Biochemist: What is the target, and where is the site?

Structural biologist: It is a eukaryotic dynein light chain. An antibody Fv is modelled against two helices, the loop between them and the nearby N-terminus. All structures and changes in binding here are computed, not measured.

Biochemist: The target sequence is MTDHTKAIVKNADMPEDMQQKAVDIAKDAMEQFSIEKDIAAHLKKAFDKEYSPTWHCVVGRNFGSYVTHESKHFIYFYMGQVAILLFKSG

The starting Fv, numbered sequentially along each chain, is VH: EVQLVESGGGLVQPGGSLRLSCAASGFTISSFVMHWVRQAPGKGLEWVASINVRGDYPSYADSVKGRFTISADTSKNTAYLQMNSLRAEDTAVYYCARPADKSIDPGLGYEFEYWGQGTLVTVSS VL: DIQMTQSPSSLSASVGDRVTITCRASQSISDDRLAWYQQKPGKAPKLLIYSASTLLSGVPSRFSGSRSGTDFTLTISSLQPEDFATYYCQQKAIGQPPTFGQGTKVELK

This is the structural model for those sequences.
Amino acid sequence: MTDHTKAIVKNADMPEDMQQKAVDIAKDAMEQFSIEKDIAAHLKKAFDKEYSPTWHCVVGRNFGSYVTHESKHFIYFYMGQVAILLFKSG
Amino acid sequence: EVQLVESGGGLVQPGGSLRLSCAASGFTISSFVMHWVRQAPGKGLEWVASINVRGDYPSYADSVKGRFTISADTSKNTAYLQMNSLRAEDTAVYYCARPADKSIDPGLGYEFEYWGQGTLVTVSS
Amino acid sequence: DIQMTQSPSSLSASVGDRVTITCRASQSISDDRLAWYQQKPGKAPKLLIYSASTLLSGVPSRFSGSRSGTDFTLTISSLQPEDFATYYCQQKAIGQPPTFGQGTKVELK
């Protein structure tokens, strides 16, 4: 059974501890900000600081994506009604 | 001008239910996380619940999980707290609160800048 | 959860006094997400300080905040008649629910 308030990871190429970090930072962002760009900025900045630049983050409800990412540095997951794409490239 | 107006408080027996409302004006609730904070008579402040309105992402204090439900109706610019299975220890003034606008300072968002006047909930036999 | 312990629970002071209130976190907090509030009887709390030390616009400069490790301090440099109130700290560290200190009542001596 999936808790509505938990992250639902849809696709990941990322170590499990780093995935958990992404989920934890996303939860923190969702608890502070309702505007998607503010959530994305929060995650991107946290990951640049913790795991070195350059991370990219997209937050929204209904989007397609096709990106190139560094191996082991990609996650796509849901928090509530928002989808979160977080990856490292460049 | 930002205003928050709580309503729906009253006297209720243990095990009963109440629904609190927080009517917002001067801003759109879908742009913020909305909060409920309570204060028992003569006691300190306790965070109860929050909802990221746009993301439909609620959070609850352990003391109320499974009994309280926070929600919002963006068409009415109103947040709600449905309180079920009420206990004597839920007796408090219930405040609705909103954080500061993040655009003022990137360090903002976790604090409670705007508060309503509060609505009293008394759970007593 | 992180518990915030305020000291003292109450104090008596005169107008013009320097007043110091401390909140101690039960665990190390890696960020400065701590706010201070003033509350007068029958009123909602009023935000004074955020990010441990930043004054909210419109708050008098006699209020200041600081941090040393897990200890956070609110100082009123010269107490005014309108400053008699109860003061609360509140944290929101990453991965934690918001929690408040139990309050410090500042009373006229």

I call antibody residues heavy or light, and the current best design the template. Heavy Asn52 hydrogen-bonds to target Met30, Phe33 and Ser34, while heavy Val53 grazes Ser34. Does heavy Asn52Gln/Val53Ile improve, impair or maintain binding?

Structural biologist: It likely impairs it. The glutamine loses the bond to Met30, and the isoleucine makes no steady contact. The longer amide may fit this loop less well.

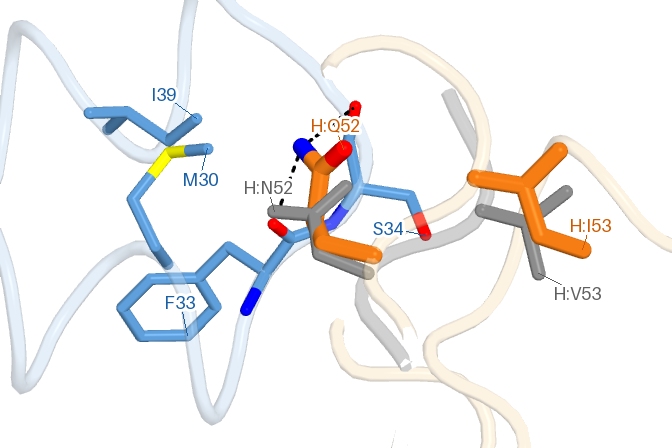
Heavy Asn52Gln/Val53Ile near target Met30, Phe33 and Ser34, with old side chains gray, new ones orange and target residues blue. Here and below, any dashes link polar atoms that lie close in one sampled model; only those that persist from model to model count as bonds in the text.

Biochemist: Heavy Phe32 brushes target Ser34, heavy Gly55 bonds to Gln81's backbone, and heavy Pro58 rests on His4 and Thr5. What follows from heavy Phe32Ala/Gly55Val/Pro58Thr?

Structural biologist: Predicted binding is about unchanged. The valine packs against Met30 and Val82 and the threonine's backbone bonds to Thr5, perhaps offsetting lost bonds to Ser34.

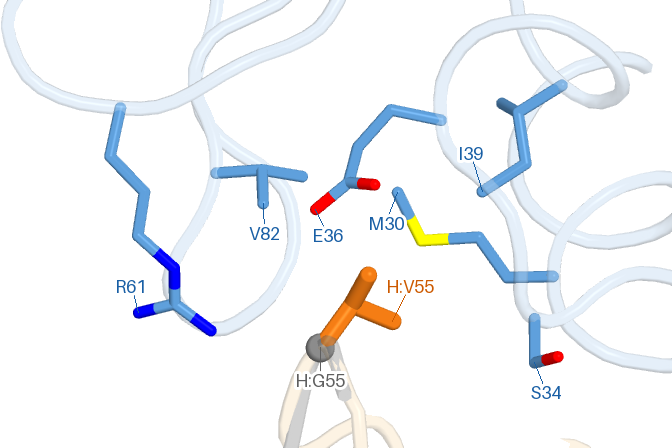
Heavy Gly55Val near target Met30 and Val82.

Biochemist: Heavy Ser31 and Phe32 skim target Ser34, and heavy Asp56 skims Gln81. Does heavy Ser31Pro/Phe32Tyr/Asp56Glu strengthen or weaken binding?

Structural biologist: It is predicted to weaken it. The proline meets Ile35 and the glutamate pairs with Arg61, so the contacts don't explain the decline.

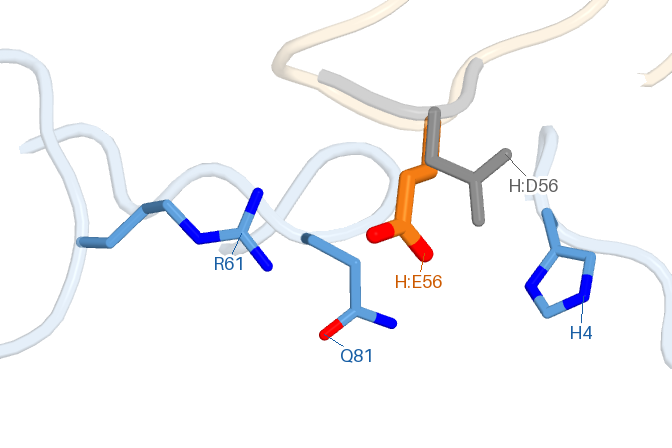
Heavy Asp56Glu near target Arg61 and Gln81.

Biochemist: Heavy Gly55 bonds to target Gln81, and light Arg33 forms a salt bridge with Asp28. How does heavy Gly55Tyr with light Arg33Ser rate for affinity?

Structural biologist: Strongly negative, most likely, and no reliable pose emerges. Tyrosine may be too bulky, and serine cannot supply the charge.

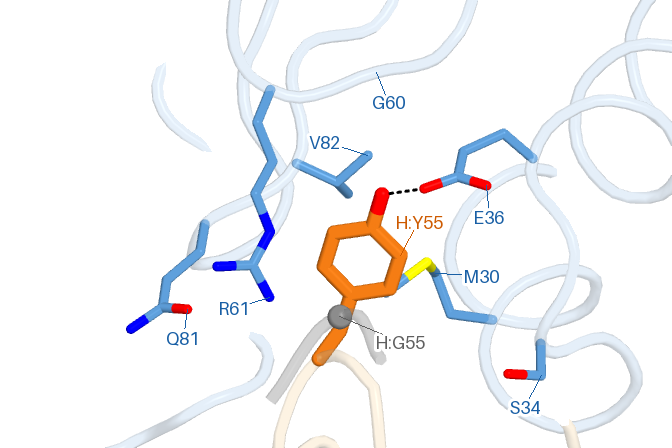
Heavy Gly55Tyr near target Met30, Gln81 and Val82.

Biochemist: Light Lys92 pairs with target Asp28 and Glu31, and light Ile94 leans on Asp28. What is your estimate for light Lys92His/Ile94Asn?

Structural biologist: It likely impairs binding severely, leaving the placement uncertain. A short, mostly neutral histidine probably serves this acidic helix poorly, though losing the isoleucine may also matter.

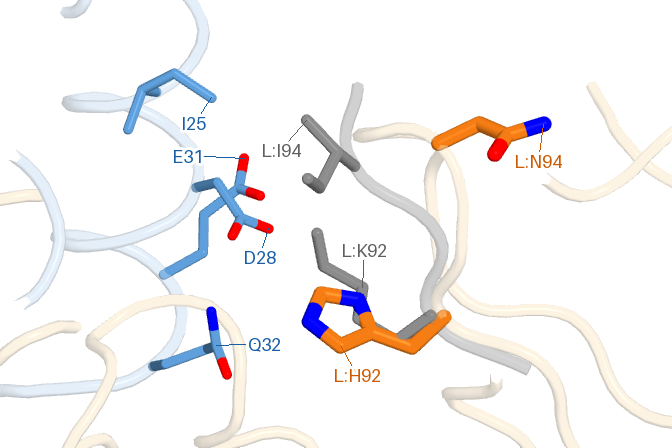
Light Lys92His/Ile94Asn laid onto the template's pose, near target Asp28 and Glu31.

Biochemist: Heavy Ser59 grazes target Glu31, heavy Leu108 grazes Phe33, and light Arg33 pairs with Asp28. What does heavy Ser59Arg/Leu108Val with light Arg33Val do?

Structural biologist: Predicted binding becomes much weaker, with no trustworthy pose. Both designs lacking light Arg33 fare badly, which suggests its charge matters, but neither isolates it.

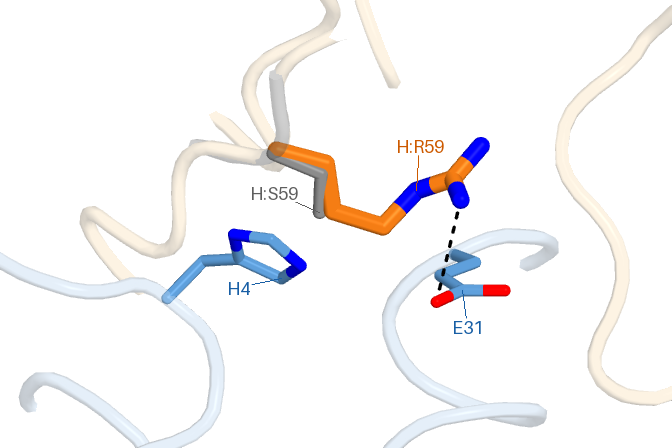
Heavy Ser59Arg near target His4 and Glu31.

Biochemist: Heavy Asp101 has no steady contact, heavy Lys102 lies against target Phe33 and Asp38, and heavy Gly109 brushes Gln32 and Phe33. Is heavy Asp101Ser/Lys102Tyr/Gly109Arg stronger or weaker?

Structural biologist: It is predicted to be far weaker, and cannot be placed with confidence. Two bulky newcomers may crowd CDR-H3.

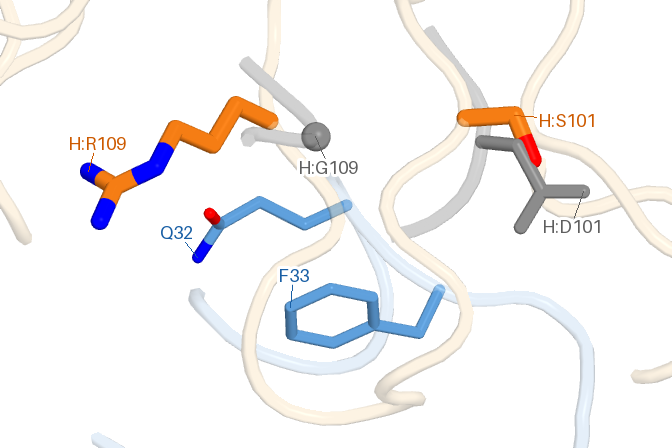
Heavy Gly109Arg/Asp101Ser laid onto the template's pose, near target Gln32 and Phe33.

Biochemist: Heavy Val33 sits against target Glu31, Gln32 and Phe33, the latter two also brushed by heavy Gly109. How do you rate heavy Val33Ile/Gly109Leu?

Structural biologist: Very negative, most likely. The isoleucine keeps those contacts, but the leucine finds none and heavy Asn52 loses Ser34. Extra bulk may ease the loops apart.

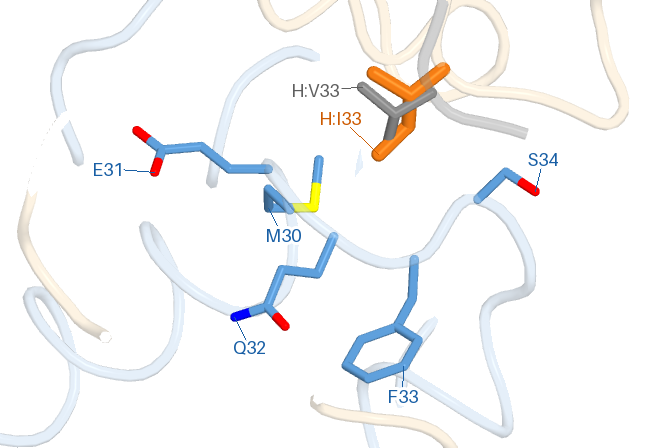
Heavy Val33Ile near target Glu31, Gln32 and Phe33.

Biochemist: Heavy Ser30's backbone bonds to target Ser34, and heavy Pro58 rests on His4 and Thr5. Does heavy Ser30Asp/Pro58Ile improve or impair binding?

Structural biologist: It likely improves it, and becomes the template. Both new residues make only glancing contact, but the backbones of heavy Phe32 and Val33 now bond to Ser34, suggesting a better-seated CDR-H1.

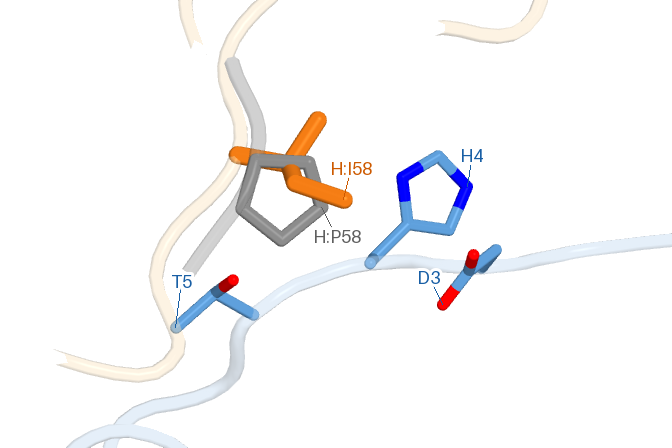
Heavy Pro58Ile near target Asp3, His4 and Thr5.

Biochemist: Those two residues hold target Ser34, and the valine also covers Glu31 through Phe33. What is the consequence of heavy Phe32Ala/Val33Pro?

Structural biologist: Predicted binding becomes far weaker. The pose shifts, both bonds vanish, and heavy Asn52 loses Phe33 and Ser34. Heavy Arg54 ends up near target Arg61, where like charges may repel.

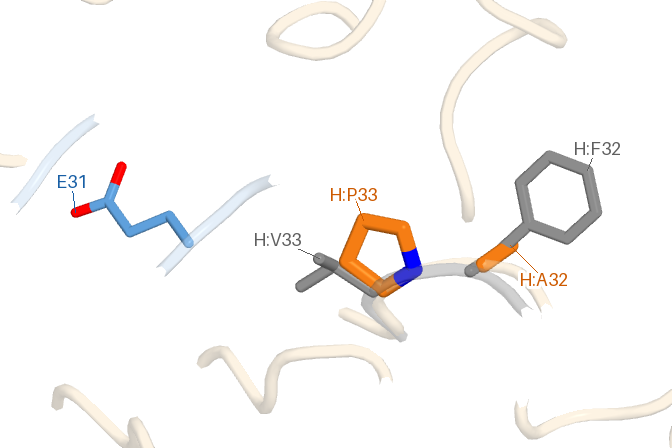
Heavy Val33Pro/Phe32Ala near target Glu31, with the old binder laid onto the new pose.

Biochemist: Heavy Val33 still covers that stretch, heavy Gly109 skims it, and heavy Gly55 grazes target Met30 and Val82. Does heavy Val33Pro/Gly55Val/Gly109Asn strengthen or weaken binding?

Structural biologist: It is predicted to strengthen it, and is carried forward. Proline retains the packing, asparagine brushes Gln32, and valine nestles against Met30, Ile39 and Val82. Heavy Asp56 also pairs with Arg61. Filling that hydrophobic patch plausibly helps, though the earlier design with this valine showed no net gain.

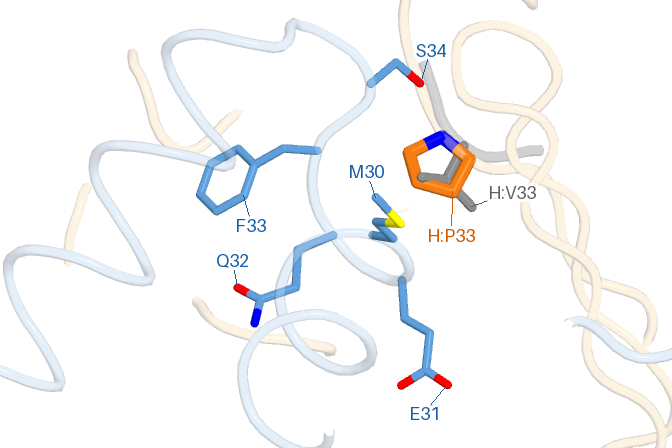
Heavy Val33Pro near target Glu31, Gln32 and Phe33.

Biochemist: Heavy Ile58 now lies along target Met1 to Asp3 and bonds to Thr5, while heavy Asp105 has no steady partner. How does heavy Ile58Thr/Asp105Asn rate?

Structural biologist: Null for affinity, most likely. Threonine gives up the packing but keeps the backbone bonds to Thr5, which may matter more.

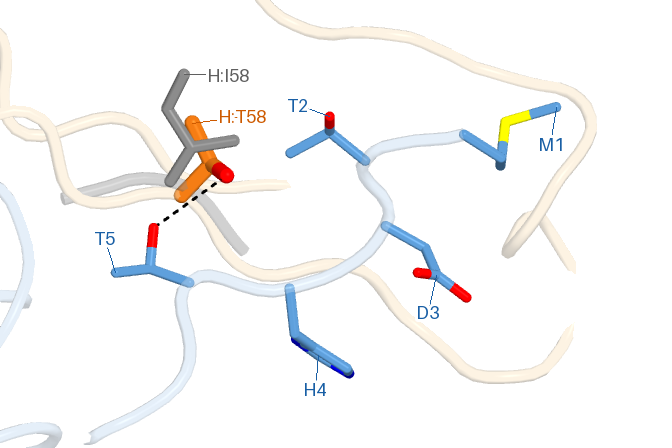
Heavy Ile58Thr near target Met1 through Thr5.

Biochemist: Heavy Lys102 bonds to target Gln32 and touches Phe33, whereas light Thr54 makes no lasting contact. What do you expect from heavy Lys102Ser with light Thr54Lys?

Structural biologist: It likely maintains binding. The serine still touches Phe33 and the new lysine engages nothing, so the Gln32 bond seems dispensable.

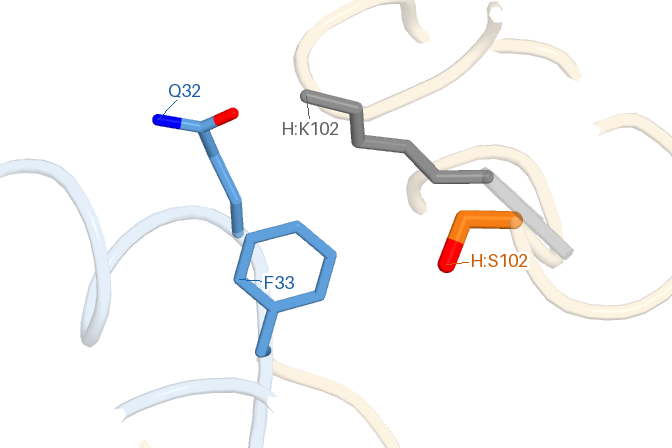
Heavy Lys102Ser near target Gln32 and Phe33.

Biochemist: Heavy Phe32's backbone bonds to target Ser34, and light Gly95 grazes Asp24. What does heavy Phe32Gly with light Gly95Glu do?

Structural biologist: Predicted binding becomes much weaker. The Ser34 bond survives, but the glutamate presses against Asp24. Repulsion is plausible, although glycine could also loosen CDR-H1.

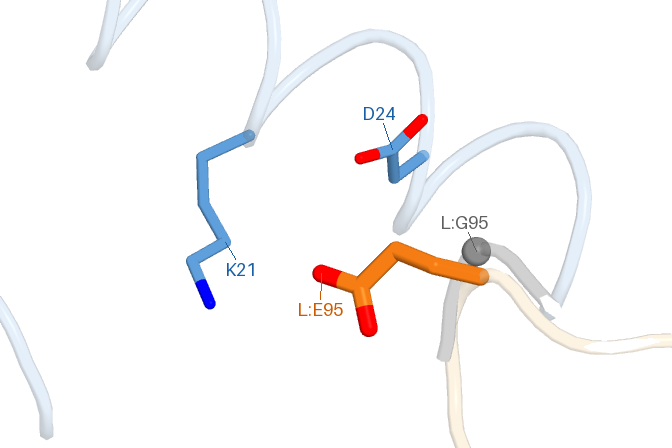
Light Gly95Glu near target Lys21 and Asp24.

Biochemist: Heavy Val55 fills the target's hydrophobic patch, heavy Ile58 holds its N-terminus, and heavy Glu111 has no steady contact. Is heavy Val55Gly/Ile58Pro/Glu111Ala stronger or weaker?

Structural biologist: It is predicted to be far weaker. Glycine vacates the patch, and proline, lacking a backbone NH, loses the Thr5 bonds. Both losses probably contribute.

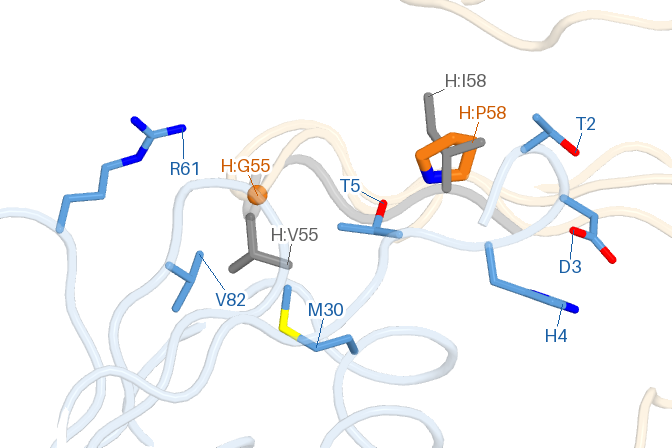
Heavy Val55Gly/Ile58Pro near target Thr5, Met30 and Val82.

Biochemist: Heavy Phe32 holds target Ser34 by its backbone, while heavy Phe112 and light Pro98 make no steady contact. How do you rate heavy Phe32Ala/Phe112Leu with light Pro98Arg?

Structural biologist: Positive, most likely, and it becomes the template. Alanine keeps the bond, and the other two stay off the target. Heavy Lys102 gains a salt bridge to Asp38 and heavy Asn109 reaches Phe33, suggesting an indirect adjustment of CDR-H3. Heavy Ala32 and Pro33, unfavorable together earlier, are accommodated here, so context seems to matter.

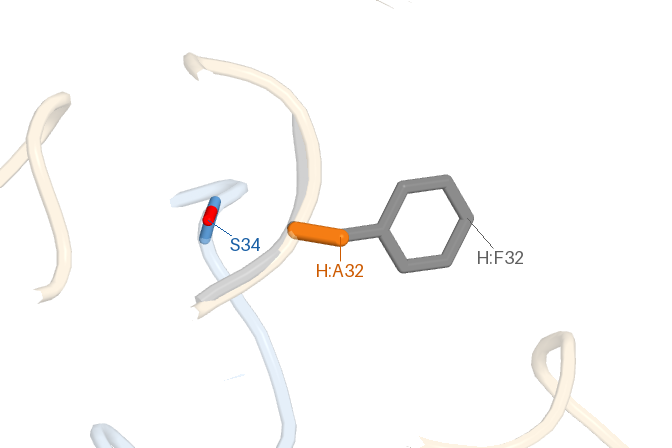
Heavy Phe32Ala near target Ser34.

Biochemist: Heavy Asp56 pairs with target Arg61, heavy Ile58 rests on Thr2 and Asp3, both bond to Thr5, and heavy Asn109 touches Phe33. What is your estimate for heavy Asp56Gly/Ile58Thr/Asn109Ala?

Structural biologist: It likely maintains binding, so the template stays. The Arg61 bridge goes, but alanine still meets Phe33, and threonine adds bonds to Asp3 and Thr5 that may compensate.

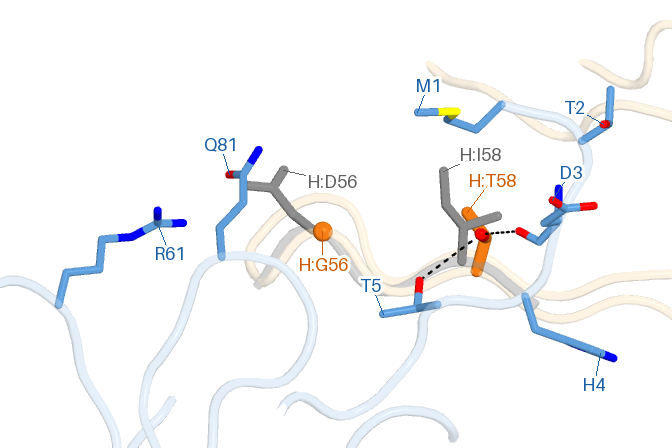
Heavy Ile58Thr/Asp56Gly near target Asp3, Thr5 and Arg61.

Biochemist: Which design is best overall?

Structural biologist: The current template, with heavy Ser30Asp/Phe32Ala/Val33Pro/Gly55Val/Pro58Ile/Gly109Asn/Phe112Leu and light Pro98Arg. It is predicted to bind far better than the start, with a confidently modelled interface.

Its sequence is VH: EVQLVESGGGLVQPGGSLRLSCAASGFTIDSAPMHWVRQAPGKGLEWVASINVRVDYISYADSVKGRFTISADTSKNTAYLQMNSLRAEDTAVYYCARPADKSIDPGLNYELEYWGQGTLVTVSS VL: DIQMTQSPSSLSASVGDRVTITCRASQSISDDRLAWYQQKPGKAPKLLIYSASTLLSGVPSRFSGSRSGTDFTLTISSLQPEDFATYYCQQKAIGQPRTFGQGTKVELK

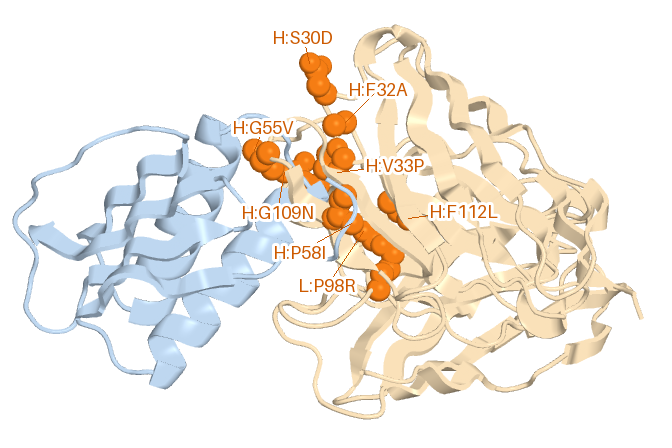
The final complex, with the target pale blue, the binder pale orange and side chains that differ from the start as orange spheres.

Biochemist: What does this target want from a binder?

Structural biologist: The predictions favor a close fit around target Glu31 through Ser34, with compact proline at heavy 33, asparagine at heavy 52 and a backbone bond from heavy 32. They favor valine at heavy 55 against Met30, Ile39 and Val82, and isoleucine or threonine at heavy 58, whose backbone can bond to Thr5. Heavy Arg54 pairs with Glu36 and heavy Tyr57 covers Met30 and Met79, though neither is varied. Light Arg33 and Lys92 supply positive charge to the acidic helix bearing Asp28 and Glu31, with light Ile94 packed alongside.

They disfavor removing those light-chain charges, placing an acid beside target Asp24, and putting large side chains at heavy 55 or 109. Because substitutions always come in groups, each preference remains an inference.